# A helical minibinder against a Brachybacterium IrrE-like protein

The starting design was a minibinder of 63 residues, folded into three helices and set against an IrrE N-terminal-like domain-containing protein from Brachybacterium, or possibly one domain of it. All structures here were computed, and every effect on binding is a prediction drawn from them rather than a measurement.

Target: MRPPEIIDAALPEGILGYTDGVSRIWLDRELTAVDRRVVLDHELIHYVRGHRGHCIAVVEHGIDREVALGLIHLDDLGEAAAWSEHVVVIAEELDVMPETVIDRLHALTPGERAVLRARLTDAHWVA

Starting binder: NDENPIILYLKIKETIESAEELEKGLDILKKKFKSKGNEELFEIIKETILEMIEEAKEREKAQ

A model of the two together, with the target as the first chain:
Amino acid sequence: MRPPEIIDAALPEGILGYTDGVSRIWLDRELTAVDRRVVLDHELIHYVRGHRGHCIAVVEHGIDREVALGLIHLDDLGEAAAWSEHVVVIAEELDVMPETVIDRLHALTPGERAVLRARLTDAHWVA
Amino acid sequence: NDENPIILYLKIKETIESAEELEKGLDILKKKFKSKGNEELFEIIKETILEMIEEAKEREKAQ
């Protein structure tokens, strides 16, 4: 698989990144540096799997989950959550998007959830 | 062989947690992306790996 060309472009409303799965990745030119890194990781997964155009929701959610697992270590999540229960604040501490934090929380295994809950004595927001 | 540096990048993120091993991985990625003529992409993913290294150093300091 050849390396993709990265193109900064004005993308339609609600589209942060896109790939043709064969040669190019488009990133919205107005992304912040943090958002750009998160979105690029998402598109790189599509690219290496050869996805073309839009994928169905279950595939998109699976990739979102993979990105969150790669960017957010459990210990780092626990440390940030000890400071705040507000997802936006946690995302700022972790240098990711708020959606990435939500995806990481949804990806917690039962064992990871128990560890996190024990670390955060009063963290009832961790379901 | 897994000569695709993007797959290597994604694997490093998924599996490597220590700062020392992340630094070694970054050096390998640098060489692979440069040999493929894709230095622009490397400069972007480099920032992600550097952030992971910083986070790993903080975790290791807290032990």

On the binder's first helix, I6, I7 and L10 covered a hydrophobic patch around target L44, I45 and V48, while Y9 and K13 bonded to target D41. The third helix ran from target P3 and P4, past R37, to an acidic region around D76 and D95. Each mutant was compared with the incumbent, the best design up to that point, and swaps always refer to binder residues.

## The two ends of the third helix

The first mutant, R59H, replaced an arginine that lay against target H73, D75 and D76 and formed a salt bridge with D76. With this swap, binding would probably be severely compromised. The model could not place the mutant reliably. Histidine is shorter and mostly neutral, so it likely could not sustain the salt bridge.

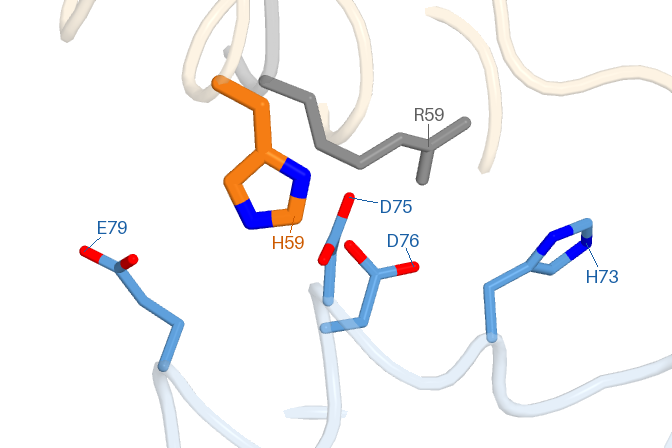
R59H near target H73, D75, D76 and E79, with the old side chain gray, the new one orange and target residues blue. In every panel, a dashed line is a polar contact in that particular model; the text counts only contacts that most of the models share.

L41F enlarged a leucine that rested on target P4, I6 and L40. The incumbent was predicted to remain the better binder. No dependable pose emerged, so there were no contacts to explain the loss.

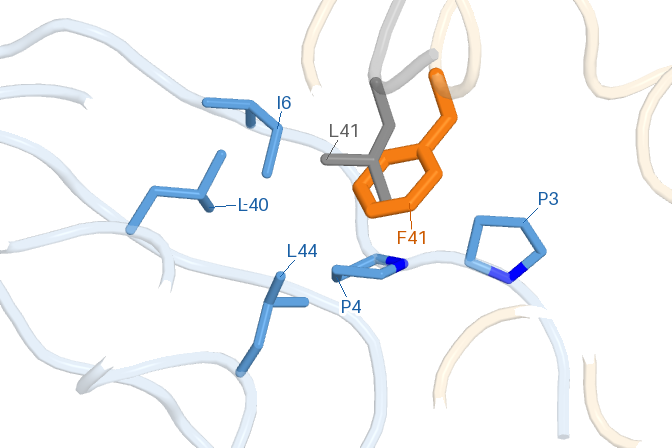
L41F beside target P3, P4, I6, L40 and L44.

L41F/E55R combined the same swap with one at E55, which sat close to the like charge of target D76. This mutant was expected to bind more tightly, and it became the incumbent. F41 covered target P3, P4, I6 and L44, and binder F33 also reached P3. R55 lay against target D76 and L94, formed a salt bridge with D95 and hydrogen-bonded to the backbone of E93 and L94. Since L41F alone had lost, the charge reversal appeared to make the difference, presumably by turning repulsion into attraction.

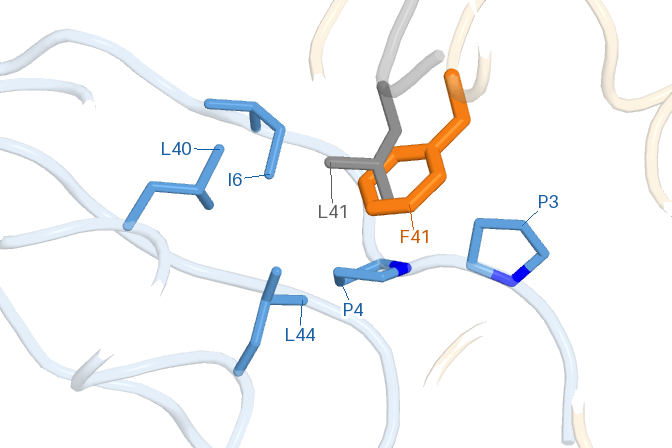
L41F, from the double mutant, among target P3, P4, I6, L40 and L44.

## The charged flank

E17S/E51Q removed two acids. E17 leaned on target H73, while E51 paired with target R37 but also lay near D95. With both swaps present, the modeled hold tightened, and both were kept. S17 only grazed H73, and Q51 hydrogen-bonded to R37. An amide may have retained a polar link while escaping repulsion from D95, though neither swap was tested alone.

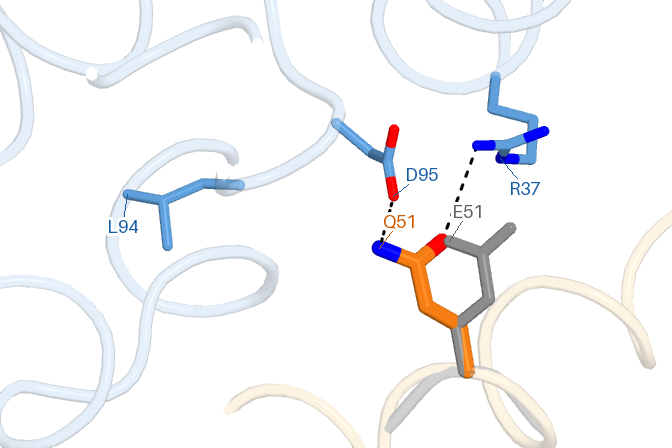
E51Q with target R37, L94 and D95.

A62K lengthened a residue near the binder's C-terminus that had no lasting contact with the target. The swap would probably improve binding, and it was carried forward. K62 formed a salt bridge with target E79, apparently extending the charge pairing along this flank.

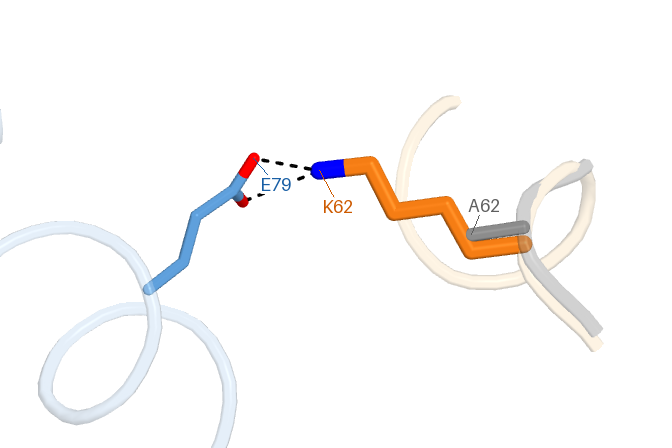
A62K facing target E79.

## The hydrophobic patch and its rim

I6W/K62R altered that lysine, the partner of target E79, along with the isoleucine seated on target P3, L44, Y47 and V48. The incumbent was predicted to be much the better binder. R62 bridged to target D75, D76 and E79, although it also approached R119. W6 touched target P3, P4 and L44 but left Y47 and V48, and binder F33 and F41 lost some packing. The bulky ring may have disturbed the patch, but the two effects could not be separated.

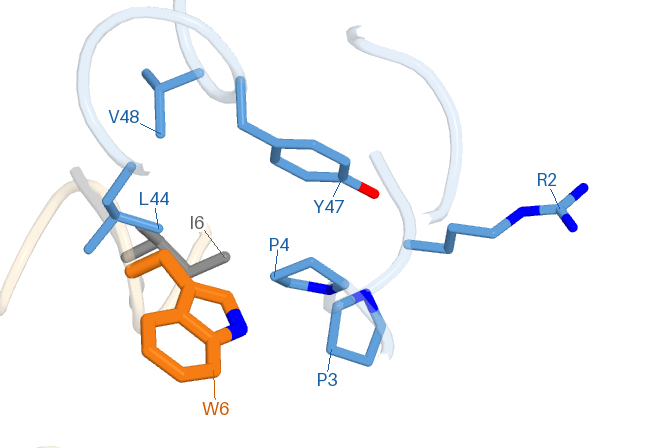
I6W among target R2, P3, P4, L44, Y47 and V48.

L10Y/M52T changed a leucine packed against target I45 and a methionine that skimmed target G70. This mutant was expected to bind far less tightly. Y10 spread over target D41, L44 and I45 and hydrogen-bonded to the D41 backbone, while T52 made no stable contact. Binder I6, I7 and Y9 each lost packing, suggesting that the ring gained contacts at its neighbors' expense, though M52T may also have contributed.

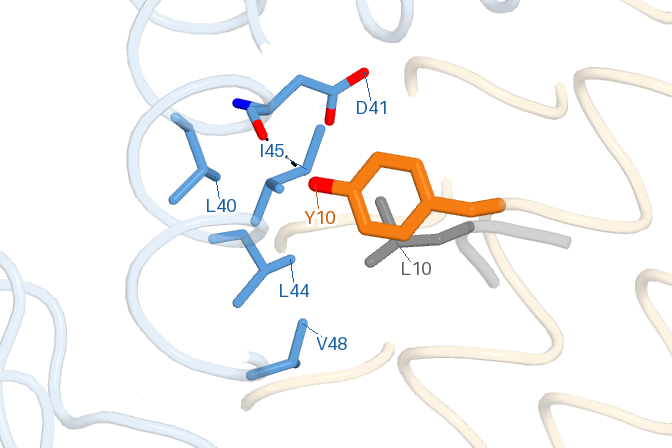
L10Y beside target L40, D41, L44, I45 and V48.

I44Q put an amide in place of an isoleucine that only brushed target I6 and L40. With it, the binder's predicted grip tightened, giving a new incumbent. Q44 hydrogen-bonded to target R36. A polar group evidently suited this rim position better than an underused hydrophobic one.

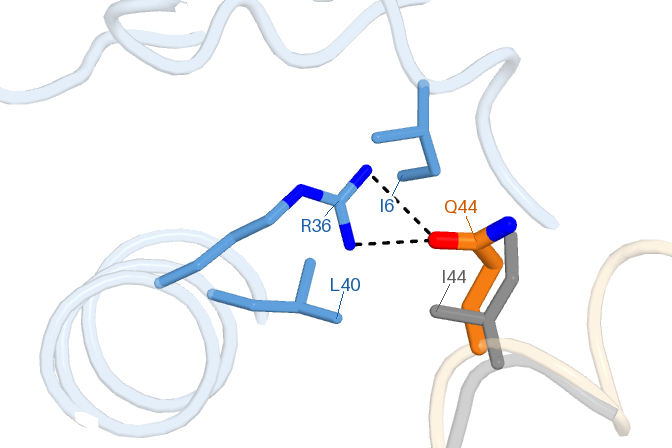
I44Q near target I6, R36 and L40.

L10N/K62L exchanged the leucine on target I45 and the lysine paired with target E79. Together these swaps would probably weaken binding greatly. N10 and L62 scarcely reached their respective partners. Hydrophobic packing and a salt bridge had gone at once, and either could have driven the loss.

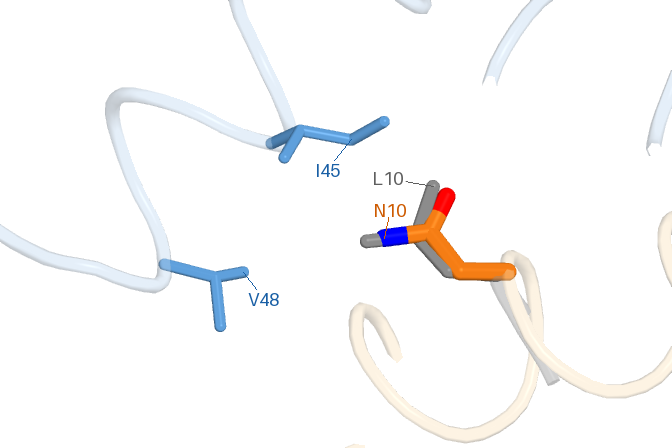
L10N beside target I45 and V48.

N4F/F41M replaced a loop asparagine that grazed target M1 and V48, and the phenylalanine covering target P3, P4, I6 and L44. The incumbent was predicted to stay far ahead. The mutant had no trustworthy pose. Flexible methionine might cover the prolines less well than a flat ring, but the new ring at position 4 could equally have interfered.

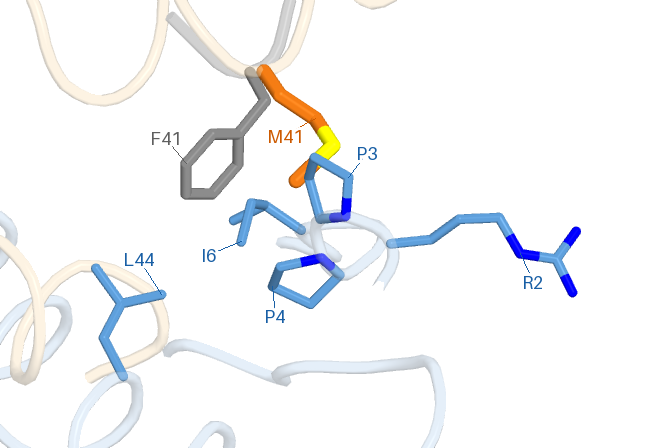
F41M laid onto the earlier design's pose, with target R2, P3, P4, I6 and L44.

## Around D95 and L44

Q51E/R55E restored two original glutamates. Q51 by then only lightly touched target R37 and D95, whereas R55 engaged target D76, E93, L94 and D95. The mutant was expected to bind much more weakly. E51 regained its salt bridge with R37 but sat near D95, and E55 again faced D76. One favorable pair apparently could not offset renewed repulsion and the loss of the arginine's bonds.

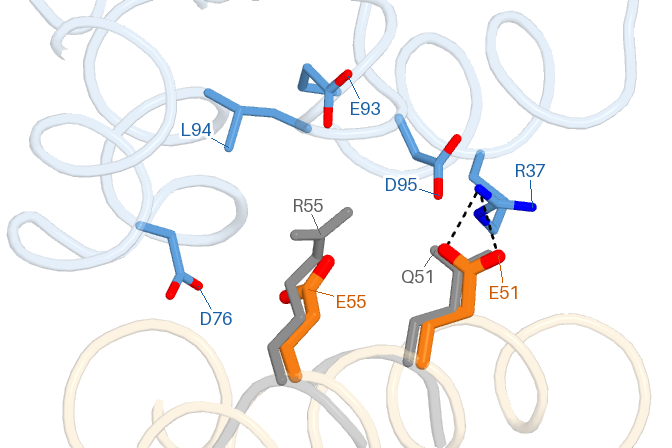
R55E and Q51E with target R37, D76, E93, L94 and D95.

I6Y/I45L changed the isoleucine on target P3, L44, Y47 and V48, and another at the fringe of target L40 and L44. With this pair, the modeled hold loosened sharply. L45 packed against L40 and L44, while Y6 lay on target M1, P3, P4 and L44. Like tryptophan, tyrosine gave up Y47 and V48, and binder F33 again lost P3. The repetition suggested a poor fit for large rings at position 6, although both came with a second swap.

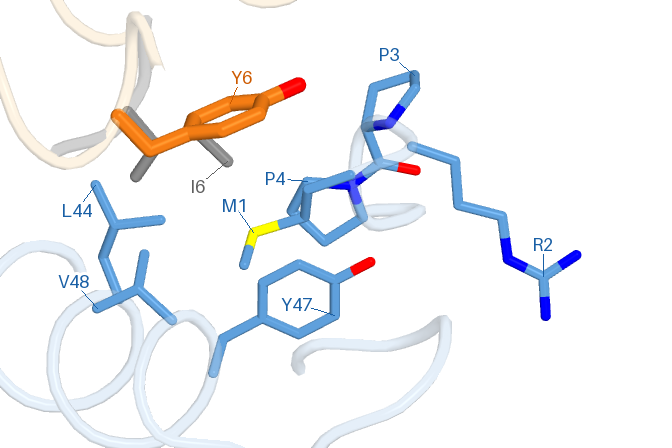
I6Y among target M1, R2, P3, P4, L44, Y47 and V48.

## The first helix and the prolines

L10K introduced a charge where leucine rested on target I45. Binding would probably be about unchanged, and the incumbent stayed. K10 kept the I45 contact, presumably through its aliphatic stem, and formed a salt bridge with target E66. That gain may have been canceled by the nearness of target R49 and by binder I7 losing V48.

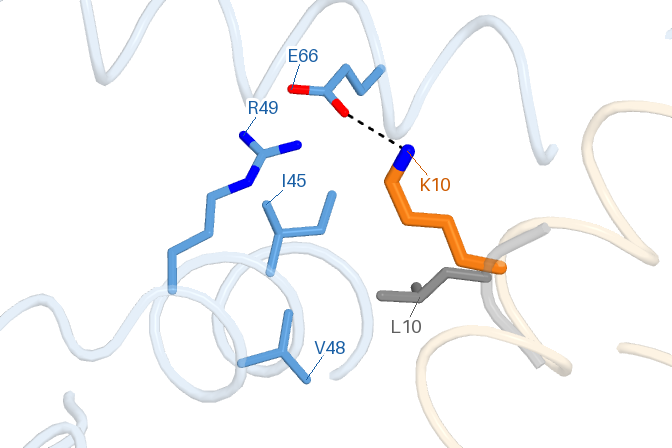
L10K with target I45, V48, R49 and E66.

N38V replaced an asparagine lying against target P3. The incumbent was predicted to bind far better. V38 still packed on P3, so the contacts did not explain the result. One possibility is that a β-branched residue suited this part of the helix poorly.

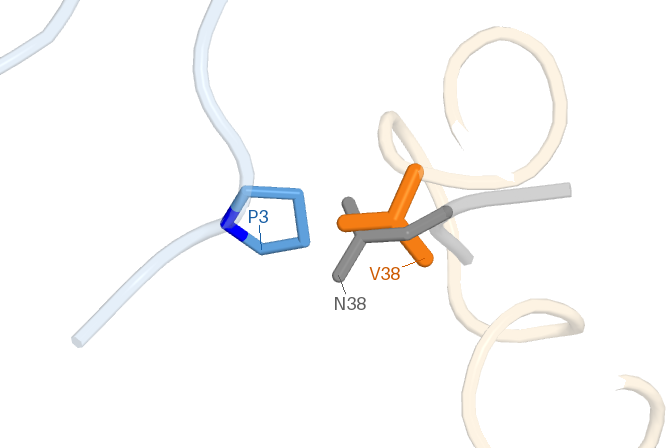
N38V next to target P3.

Y9H shortened a tyrosine that hydrogen-bonded to target D41 and packed against D41 and L44. The mutant was expected to bind far less tightly, and its placement was uncertain. Histidine probably lacked the reach to reproduce both the hydroxyl's bond and the ring's packing.

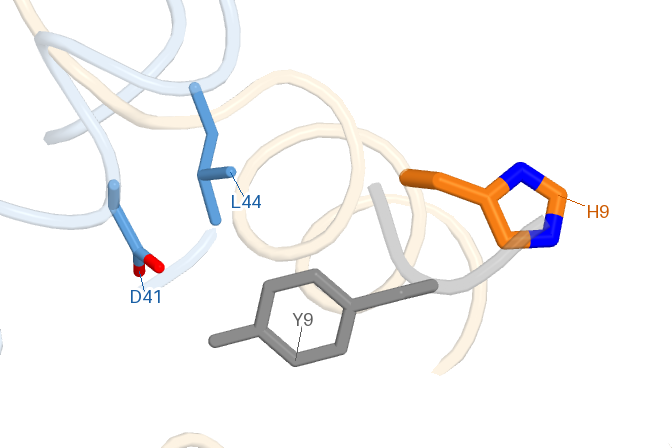
Y9H laid onto the earlier design's pose, with target D41 and L44.

## From P3 to D76

F41L/R55L put leucines in place of the ring on target P3, P4, I6 and L44 and the arginine bonded to target E93, L94 and D95. With both present, the predicted hold loosened. L41 retained all its partners but P3, which binder I6 and F33 also lost, and L55 hardly touched the target. The loss was smaller than with Q51E/R55E, consistent with a neutral residue being less harmful than an acid here, though the accompanying swaps differed.

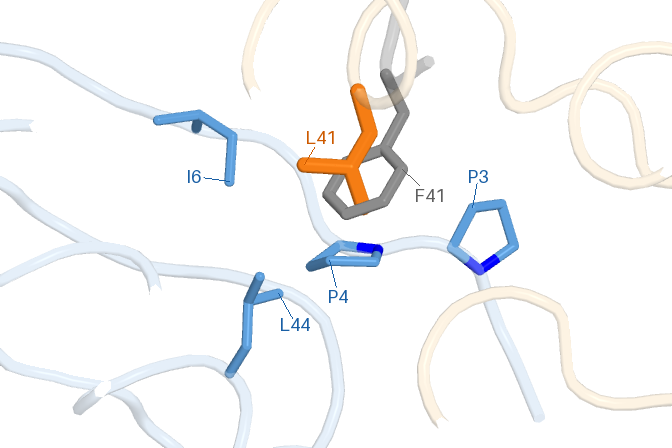
F41L among target P3, P4, I6 and L44.

R59I replaced the arginine that lay on target H73 and formed a salt bridge with D76. This swap would probably impair binding severely. As with histidine, no reliable pose was found, which pointed to a need for length and positive charge at this position.

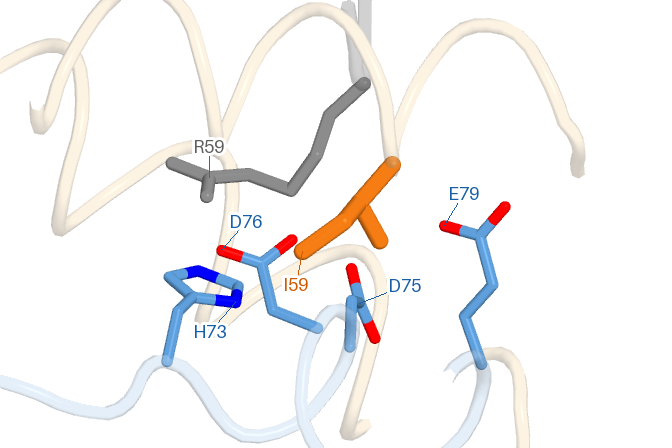
R59I laid onto the earlier design's pose, with target H73, D75, D76 and E79.

## The complex as a whole

The best design overall was the incumbent established by I44Q, carrying E17S/L41F/I44Q/E51Q/E55R/A62K. It was predicted to bind far better than the start, with a confidently modeled interface.

Final binder: NDENPIILYLKIKETISSAEELEKGLDILKKKFKSKGNEEFFEQIKETILQMIERAKEREKKQ

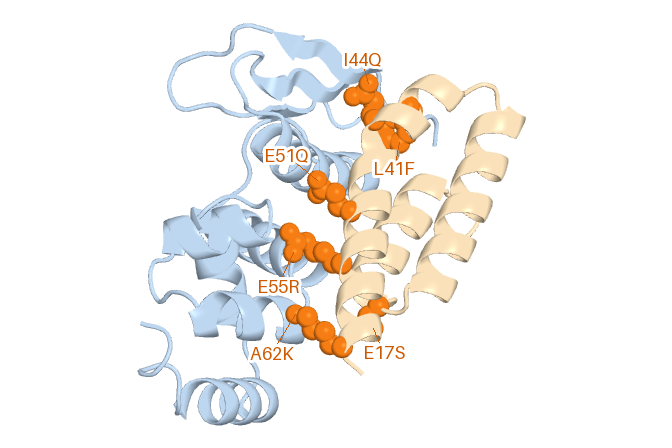
The whole final complex, with the target pale blue, the binder pale orange and side chains that differ from the start as orange spheres.

The predictions favored long, positive side chains along the target's acidic flank: binder R55 at D95 and the E93 and L94 backbone, R59 at D76, and K62 at E79. Neutral amides were favored at binder position 44, facing target R36, and, less certainly, at 51, between target R37 and D95.

On the hydrophobic patch, they favored aliphatic side chains at binder positions 6 and 10, with lysine tolerated at 10, and F41 over the target's prolines when R55 was also present. Binder Y9 at target D41 and N38 at target P3 were best retained. The changes to avoid were histidine or isoleucine at 59, histidine at 9 and valine at 38 and, on the evidence of paired swaps, acids at 51 and 55 and large rings at 6 or 10.